Interviewer: The target is bacterial RNA polymerase sigma-70 factor, possibly a single domain of it.

Target sequence: MNKQITFIDIVKRHRGILYKVITMYCTNDDDKKDLEQEILIQIWKSLSSYNDSYAITTWLYRISMNVAISHYRKTFKKKVTLYD

Starting minibinder: GLHMTVFVLNDNIFFVLEDDNGDAHLVFIRNDQIFVADDNGKIVSADDFLRLLAESGNEDELERYERLFEFVFEEYRKHKDSGDDDFIYEIEID

Folding the sequences together gives this model.
């Protein structure tokens, strides 16, 4: 599987899944840019482990959600620490 | 040659780089610094990437990647100023 072709195809055909997840977790544009970059980097990292017995859209949603949740939890932990 | 795909999404710029060996790198910018992710997702700075090439002793490759990273930063600077719509294009670096 040619990784760069697969990554570029994801960007062209499936970026809507990423945008749906991003808008769930971010309201300002700078945070959206940061989260989008984190998601795309994680997709790149995870391509070698993609198992084509899954639908690509399910795999992308899972990665996007995991990154977004981790991003949100970091923000929540910082707020809790400040008030303790 | 080096084959490069440039794309801009939501004001983020990325570069996908394929060398003659078929090895792929994702190139991106964070805090005005260039980073490179290899096929396994290991991320190094462009400076560290160039240091590793210099240690290998291949001067032609070192010069090629220096030119490539200059091009990457110039494209980043253009995008940062323009706020263009999403786009994708390809280029060959000799």
């Amino acid at each position: 599987m040619n990784k760069q072709i697969t990554f570029i195809d994801i960007v062209k055909r499936h970026r809507g899944i990423l945008y749906k997840v991003i808008t769930m977790y971010c309201t300002n544009d700078d945070d959206k840019k940061d989260l989008e970059q984190e998601i795309l980097i994680q997709i790149w990292k995870s391509l070698s482990s993609y198992n084509d017995s899954y639908a690509i859209t399910t795999w992308l949603y899972r990665i996007s959600m995991n990154v977004a949740i981790s991003h949100y939890r970091k923000t929540f932990k910082k707020k809790v620490t400040l008030y303790d | 040659g080096l084959h490069m795909t440039v794309f801009v999404l939501n004001d983020n710029i990325f570069f996908v780089l394929e060398d003659d060996n078929g090895d792929a790198h994702l190139v991106f910018i964070r805090n005005d610094q260039i980073f490179v992710a290899d096929d396994n997702g290991k991320i190094v700075s462009a400076d560290d990437f160039l240091r590793l090439l210099a240690e290998s002793g291949n001067e032609d490759e070192l010069e090629r990647y220096e030119r490539l990273f200059e091009f990457v930063f110039e494209e980043y600077r253009k995008h940062k100023d323009s706020g263009d719509d999403d786009f994708i294009y390809e280029i060959e670096i000799d």

All structures here are computed, and so is every verdict on whether a mutation helps, hurts or leaves binding alone.

The first round mutates the binder with N12M+A24Q+L26A+I88K. What do the original residues touch?

Designer: N12 hydrogen-bonds to target E36 and the K33 backbone. A24 rests on target Q4 and W44, L26 on target F7, I41 and W44, and I88 on target K12. The variant underperforms badly in silico, with no reliable pose. Lost hydrogen bonds, a smaller hydrophobic side chain and lysine facing lysine could all contribute.

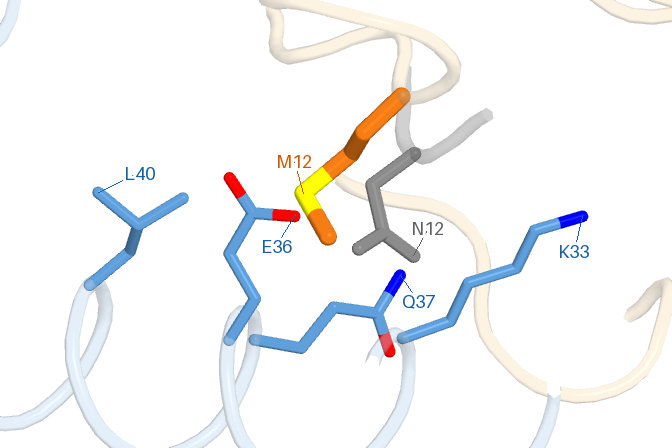
N12M near target K33, E36, Q37 and L40, with the old side chain gray, the new one orange and target residues blue. These views use one predicted model apiece and draw its polar contacts as dashes; some don't hold up in repeat predictions, and the text doesn't count them.

Interviewer: What about E18S+A24V+L26W+G41E?

Designer: Binder E18 hydrogen-bonds to target Q4, A24 and L26 both meet target W44, and G41 grazes target K45. This set is predicted to diminish binding sharply, and its placement is uncertain. Enlarging two neighbors on one strand may crowd that tryptophan, though neither mutation is isolated.

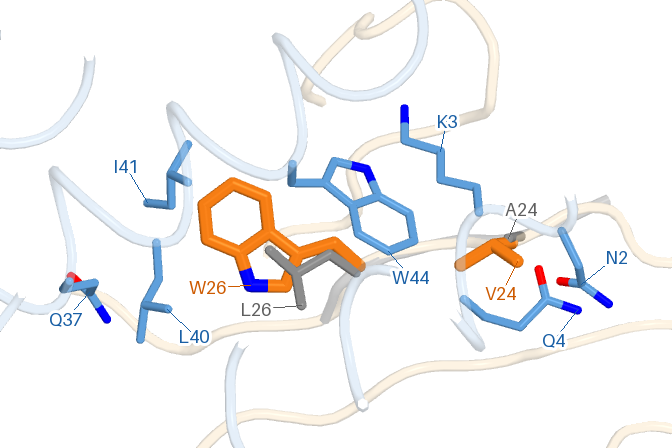
L26W and A24V overlaid on the baseline pose, near target Q4, L40, I41 and W44.

Interviewer: And N12A alone?

Designer: That removes the binder amide bonded to target K33 and E36. It underperforms in silico. Alanine only brushes E36, and binder F7 loses its packing on target V11. A methyl group cannot hydrogen-bond, which probably explains the cost.

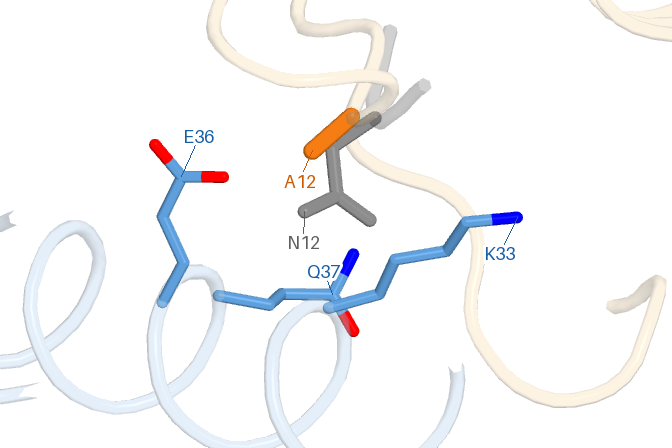
N12A beside target K33, E36 and Q37.

Interviewer: How does F7Y+E18M+I43L+I88V fare?

Designer: Binder F7 sits against target F7 and V11, E18 bonds to target Q4, I43 skims target I41 and K45, and I88 meets target K12. The combination is predicted to diminish binding. Tyrosine contacts V11 and K12 but leaves target F7, methionine touches Q4 without the hydrogen bond, leucine makes no lasting contact, and valine keeps K12. A hydroxyl may suit that nonpolar patch poorly, but any of these could be responsible.

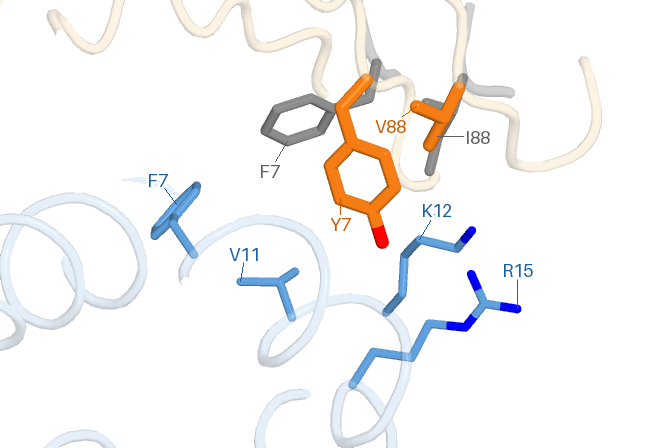
F7Y and I88V with target F7, V11, K12 and R15.

Interviewer: What happens with F28S?

Designer: F28, on the binder's third strand, lies against target I41. Serine is predicted to diminish binding severely, and no convincing complex emerges. The ring likely covers that hydrophobic helix residue and may also support the binder's fold, jobs a small polar group would do poorly.

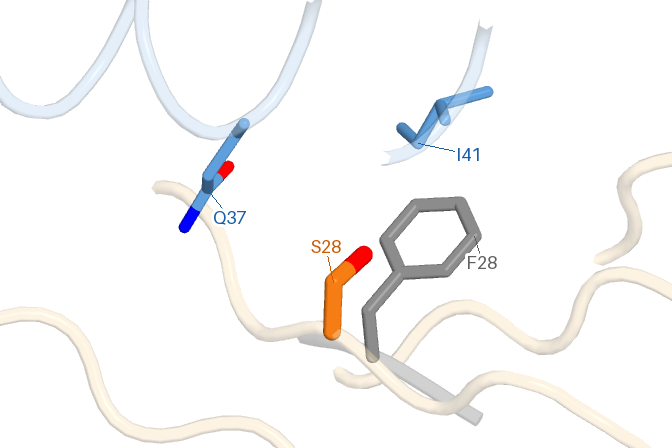
F28S near target Q37 and I41.

Interviewer: Next is N10Q.

Designer: N10 is in a binder loop, in faint contact with target Y19, K33 and E36. Glutamine outperforms it in silico and enters the baseline. It only grazes Y19, but its surroundings shift: binder N12 gains a backbone hydrogen bond to target E36, while binder D11 loses its salt bridge to target K33 and approaches the like-charged E36. The benefit may come from loop geometry, since the contacts give a mixed picture.

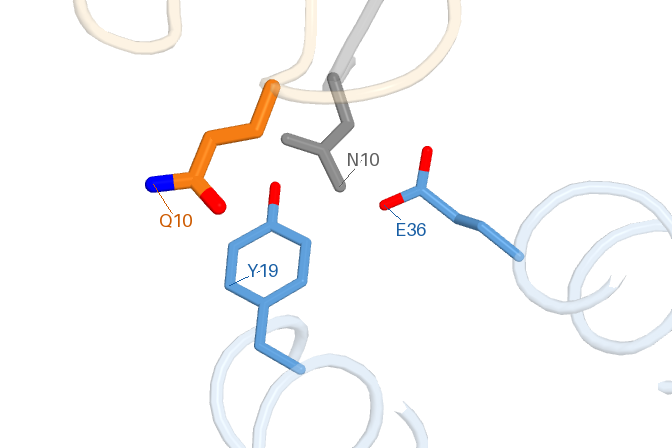
N10Q with target Y19 and E36.

Interviewer: What does D38K do?

Designer: Binder D38, on the fourth strand, makes a backbone hydrogen bond to target W44. Reversing its charge is predicted to diminish binding. The bond survives, and packing elsewhere is both gained and lost, so the contacts offer no clear explanation.

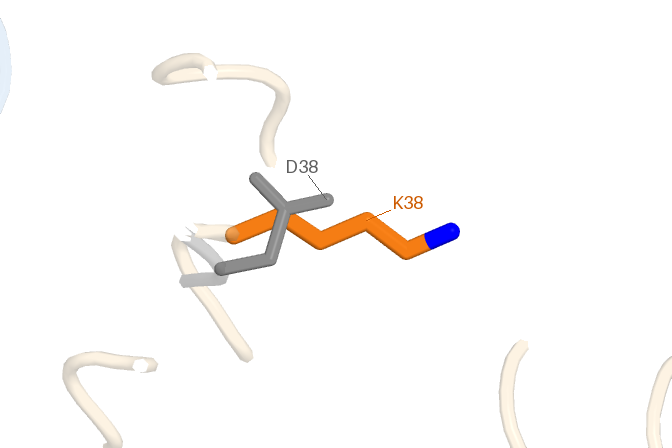
D38K, with no target residue close enough to be drawn.

Interviewer: And N12Y+L26F+D38S+D86S?

Designer: Binder N12 bonds to target K33 and E36, L26 occupies the target's F7, I41 and W44 patch, and D38 bonds to W44. D86 forms a salt bridge with target R15 and a hydrogen bond with target Y19. In silico, the variant underperforms by a wide margin and has no dependable pose. Disturbing polar contacts at both 12 and 86 is a plausible cause.

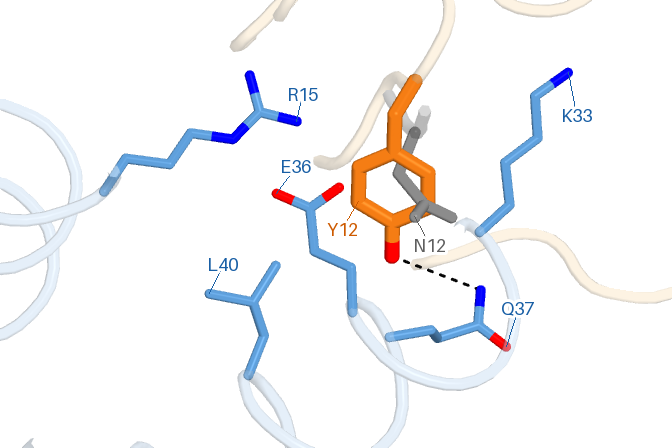
N12Y among target R15, K33, E36, Q37 and L40.

Interviewer: How about Q10G?

Designer: Binder Q10 has just that light touch on target Y19. Glycine is predicted to diminish binding greatly. It grazes target R15 instead, and binder N12 loses its packing and backbone bond with target E36. Glycine's flexibility may unsettle the loop that positions N12.

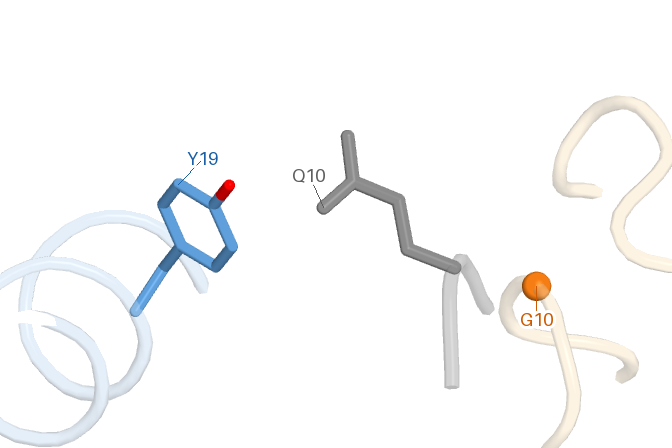
Q10G near target Y19.

Interviewer: What comes of I88E?

Designer: I88, on the binder's sixth strand, leans on target K12. Glutamate underperforms in silico, even though it forms a salt bridge with that lysine. Binder F14 also loses contact with target F7 and V11. An exposed ion pair may be worth less than nonpolar packing along the lysine's carbon chain.

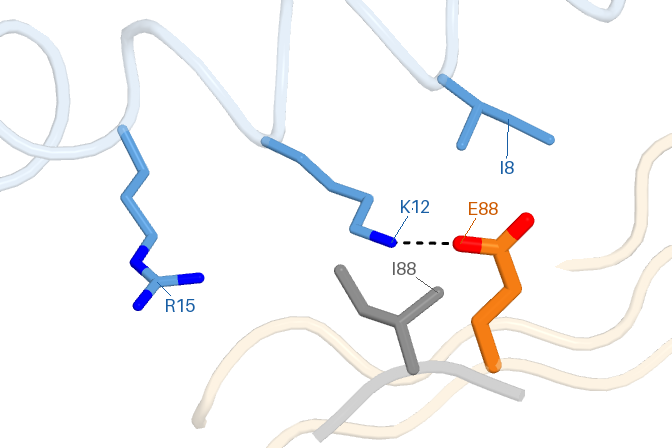
I88E with target I8, K12 and R15.

Interviewer: Now L9Y+D11E+R30E+G41K.

Designer: Binder L9 lightly touches several target residues, including V11 and R15. D11 rests on target K32 and K33, R30 hydrogen-bonds to target Q37, and G41 borders target K45. Together these mutations are predicted to diminish binding drastically, leaving the pose unresolved. Repulsion could contribute, with binder E30 near target E38 and binder K41 near K45.

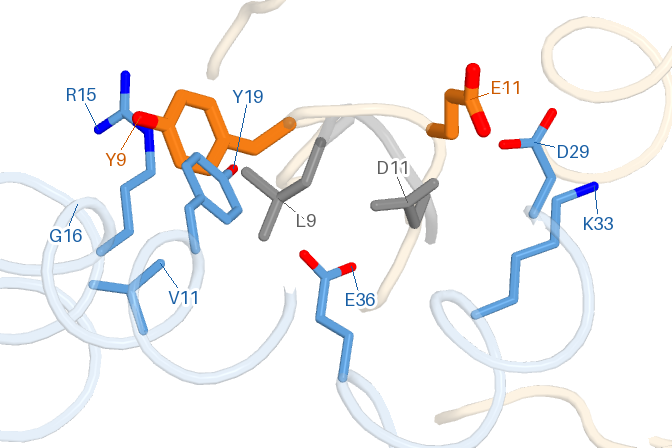
L9Y and D11E overlaid on the baseline pose, near target V11, R15, Y19, K33 and E36.

Interviewer: What of N12H+H25Q+D39L+G41E?

Designer: Binder N12 holds target K33 and E36, H25 skims target W44, D39 makes a backbone bond to target K3, and G41 adjoins target K45. The result underperforms heavily in silico, without a trustworthy placement. Histidine may not reproduce asparagine's bonding geometry, although the other mutations cloud that reading.

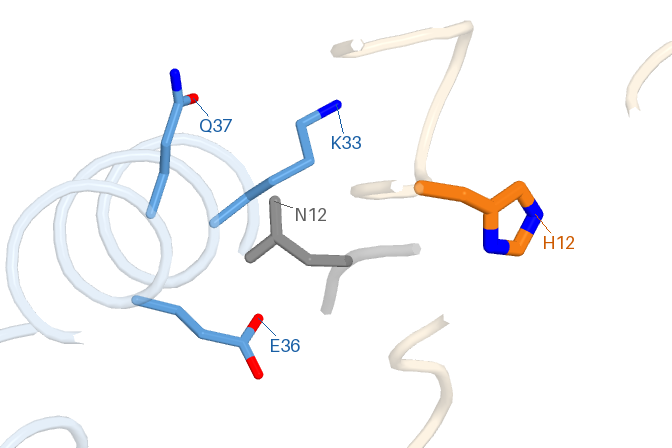
N12H beside target K33, E36 and Q37.

Interviewer: And G41L by itself?

Designer: This glycine, on the binder's fifth strand, scarcely reaches target K45. Leucine is predicted to diminish binding. It does pack against K45, and no other contact changes, so the interface doesn't explain the loss. Perhaps the backbone here needs a shape that glycine adopts more easily.

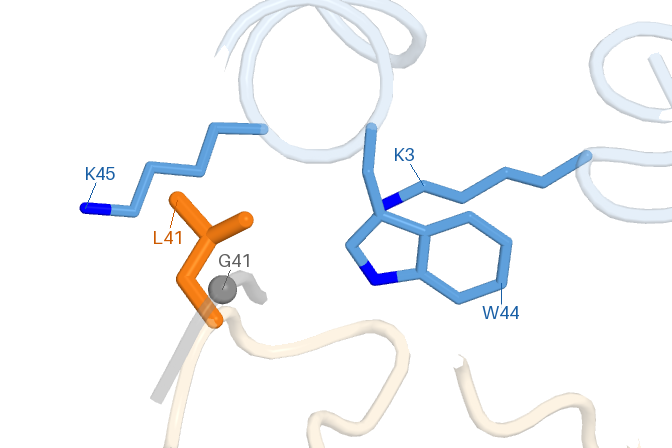
G41L with target K3, W44 and K45.

Interviewer: How does L9A+Q10N+L26F+G41I turn out?

Designer: Binder L9 and Q10 both brush target Y19, L26 sits on the patch around target W44, and G41 is beside target K45. The variant strongly underperforms in silico, and its pose is unreliable. It undoes the helpful glutamine and again replaces G41, which are both reasonable suspects.

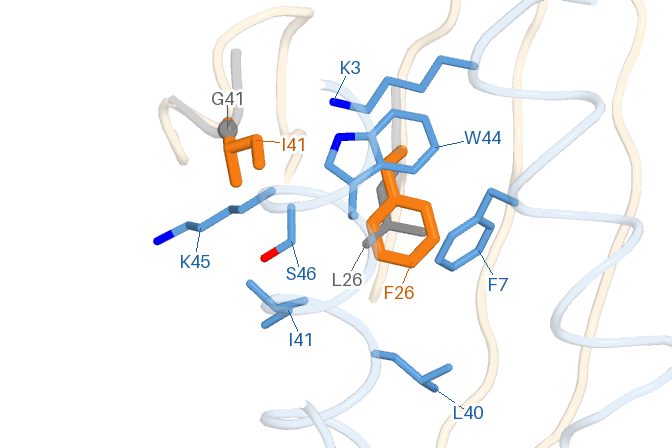
L26F and G41I overlaid on the baseline pose, near target F7, L40, I41, W44 and K45.

Interviewer: What does L26F do on its own?

Designer: Binder L26 contacts target F7, I41 and W44. With phenylalanine, predicted binding is essentially unchanged, so the baseline keeps leucine. The ring retains those partners and adds target L40. Binder R30 gains a salt bridge to target E38, while binder N12 loses its backbone bond to target E36. The patch apparently accepts either side chain, so L26F alone is unlikely to explain the losses in the combinations containing it.

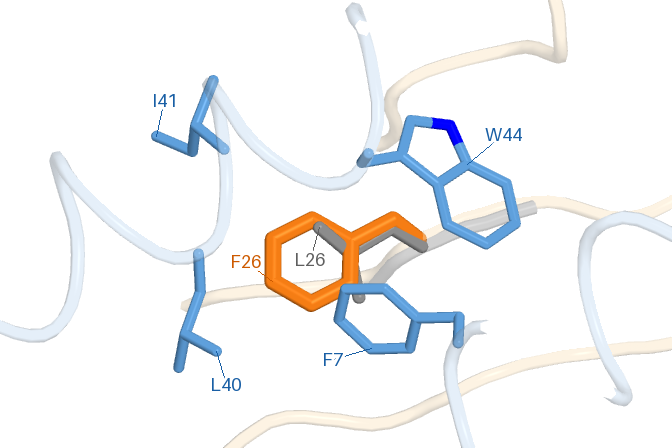
L26F against target F7, L40, I41 and W44.

Interviewer: And F7L+V16I+E18V+A37V?

Designer: Binder F7 now meets target I8 and V11, and V16 touches target Q4, F7, I8 and W44. E18 hydrogen-bonds to Q4, and A37 just reaches W44. This set is predicted to boost binding and becomes the baseline. L7 packs on target F7 and V11, I16 keeps valine's partners, and V37 settles against W44, while V18 gives up the Q4 bond. A closer hydrophobic fit is the likely reason, but no single mutation can take the credit.

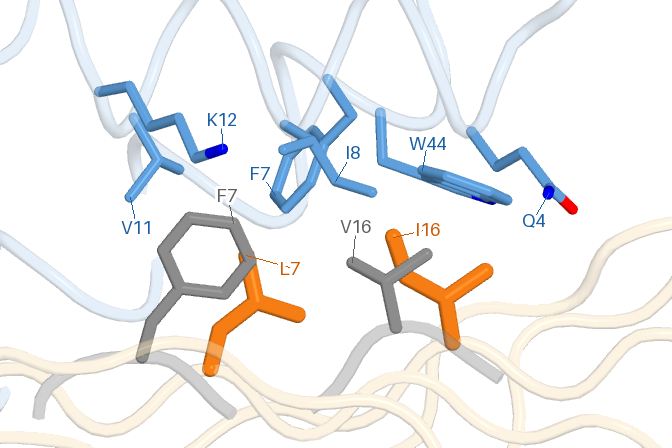
V16I and F7L with target Q4, F7, I8, V11, K12 and W44.

Interviewer: Which design is best overall?

Designer: The one carrying F7L+N10Q+V16I+E18V+A37V. It far outperforms the start in silico, with a confidently modelled interface.

Final sequence: GLHMTVLVLQDNIFFILVDDNGDAHLVFIRNDQIFVVDDNGKIVSADDFLRLLAESGNEDELERYERLFEFVFEEYRKHKDSGDDDFIYEIEID

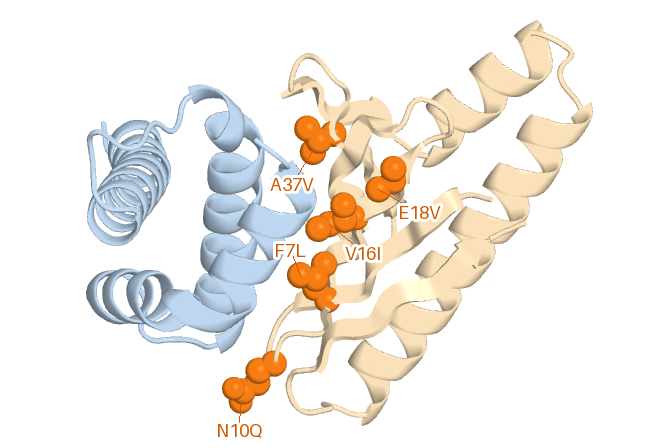
The whole final complex, with the target pale blue, the binder pale orange and side chains that differ from the start as orange spheres.

Interviewer: So what does this target want from a binder?

Designer: The predictions favor a hydrophobic sheet laid over the target's helical residues F7, I8, V11, L40, I41 and W44. On the binder, that means aliphatic side chains at 7, 16 and 37, small alanine at 24, phenylalanine at 14 and 28, and leucine or phenylalanine at 26. Isoleucine at 88 suits target K12.

Around the edge, the best design pairs binder N12 with target K33 and E36, binder R30 with target Q37 and E38, and binder D86 with target R15. Glutamine at binder position 10 and glycine at 41 are favored despite making little contact.

On the binder, the predictions argue against stripping the side chains of Q10, N12 or F28, reversing the charge of D38, adding bulk at G41, or trading the packing of I88 for a salt bridge.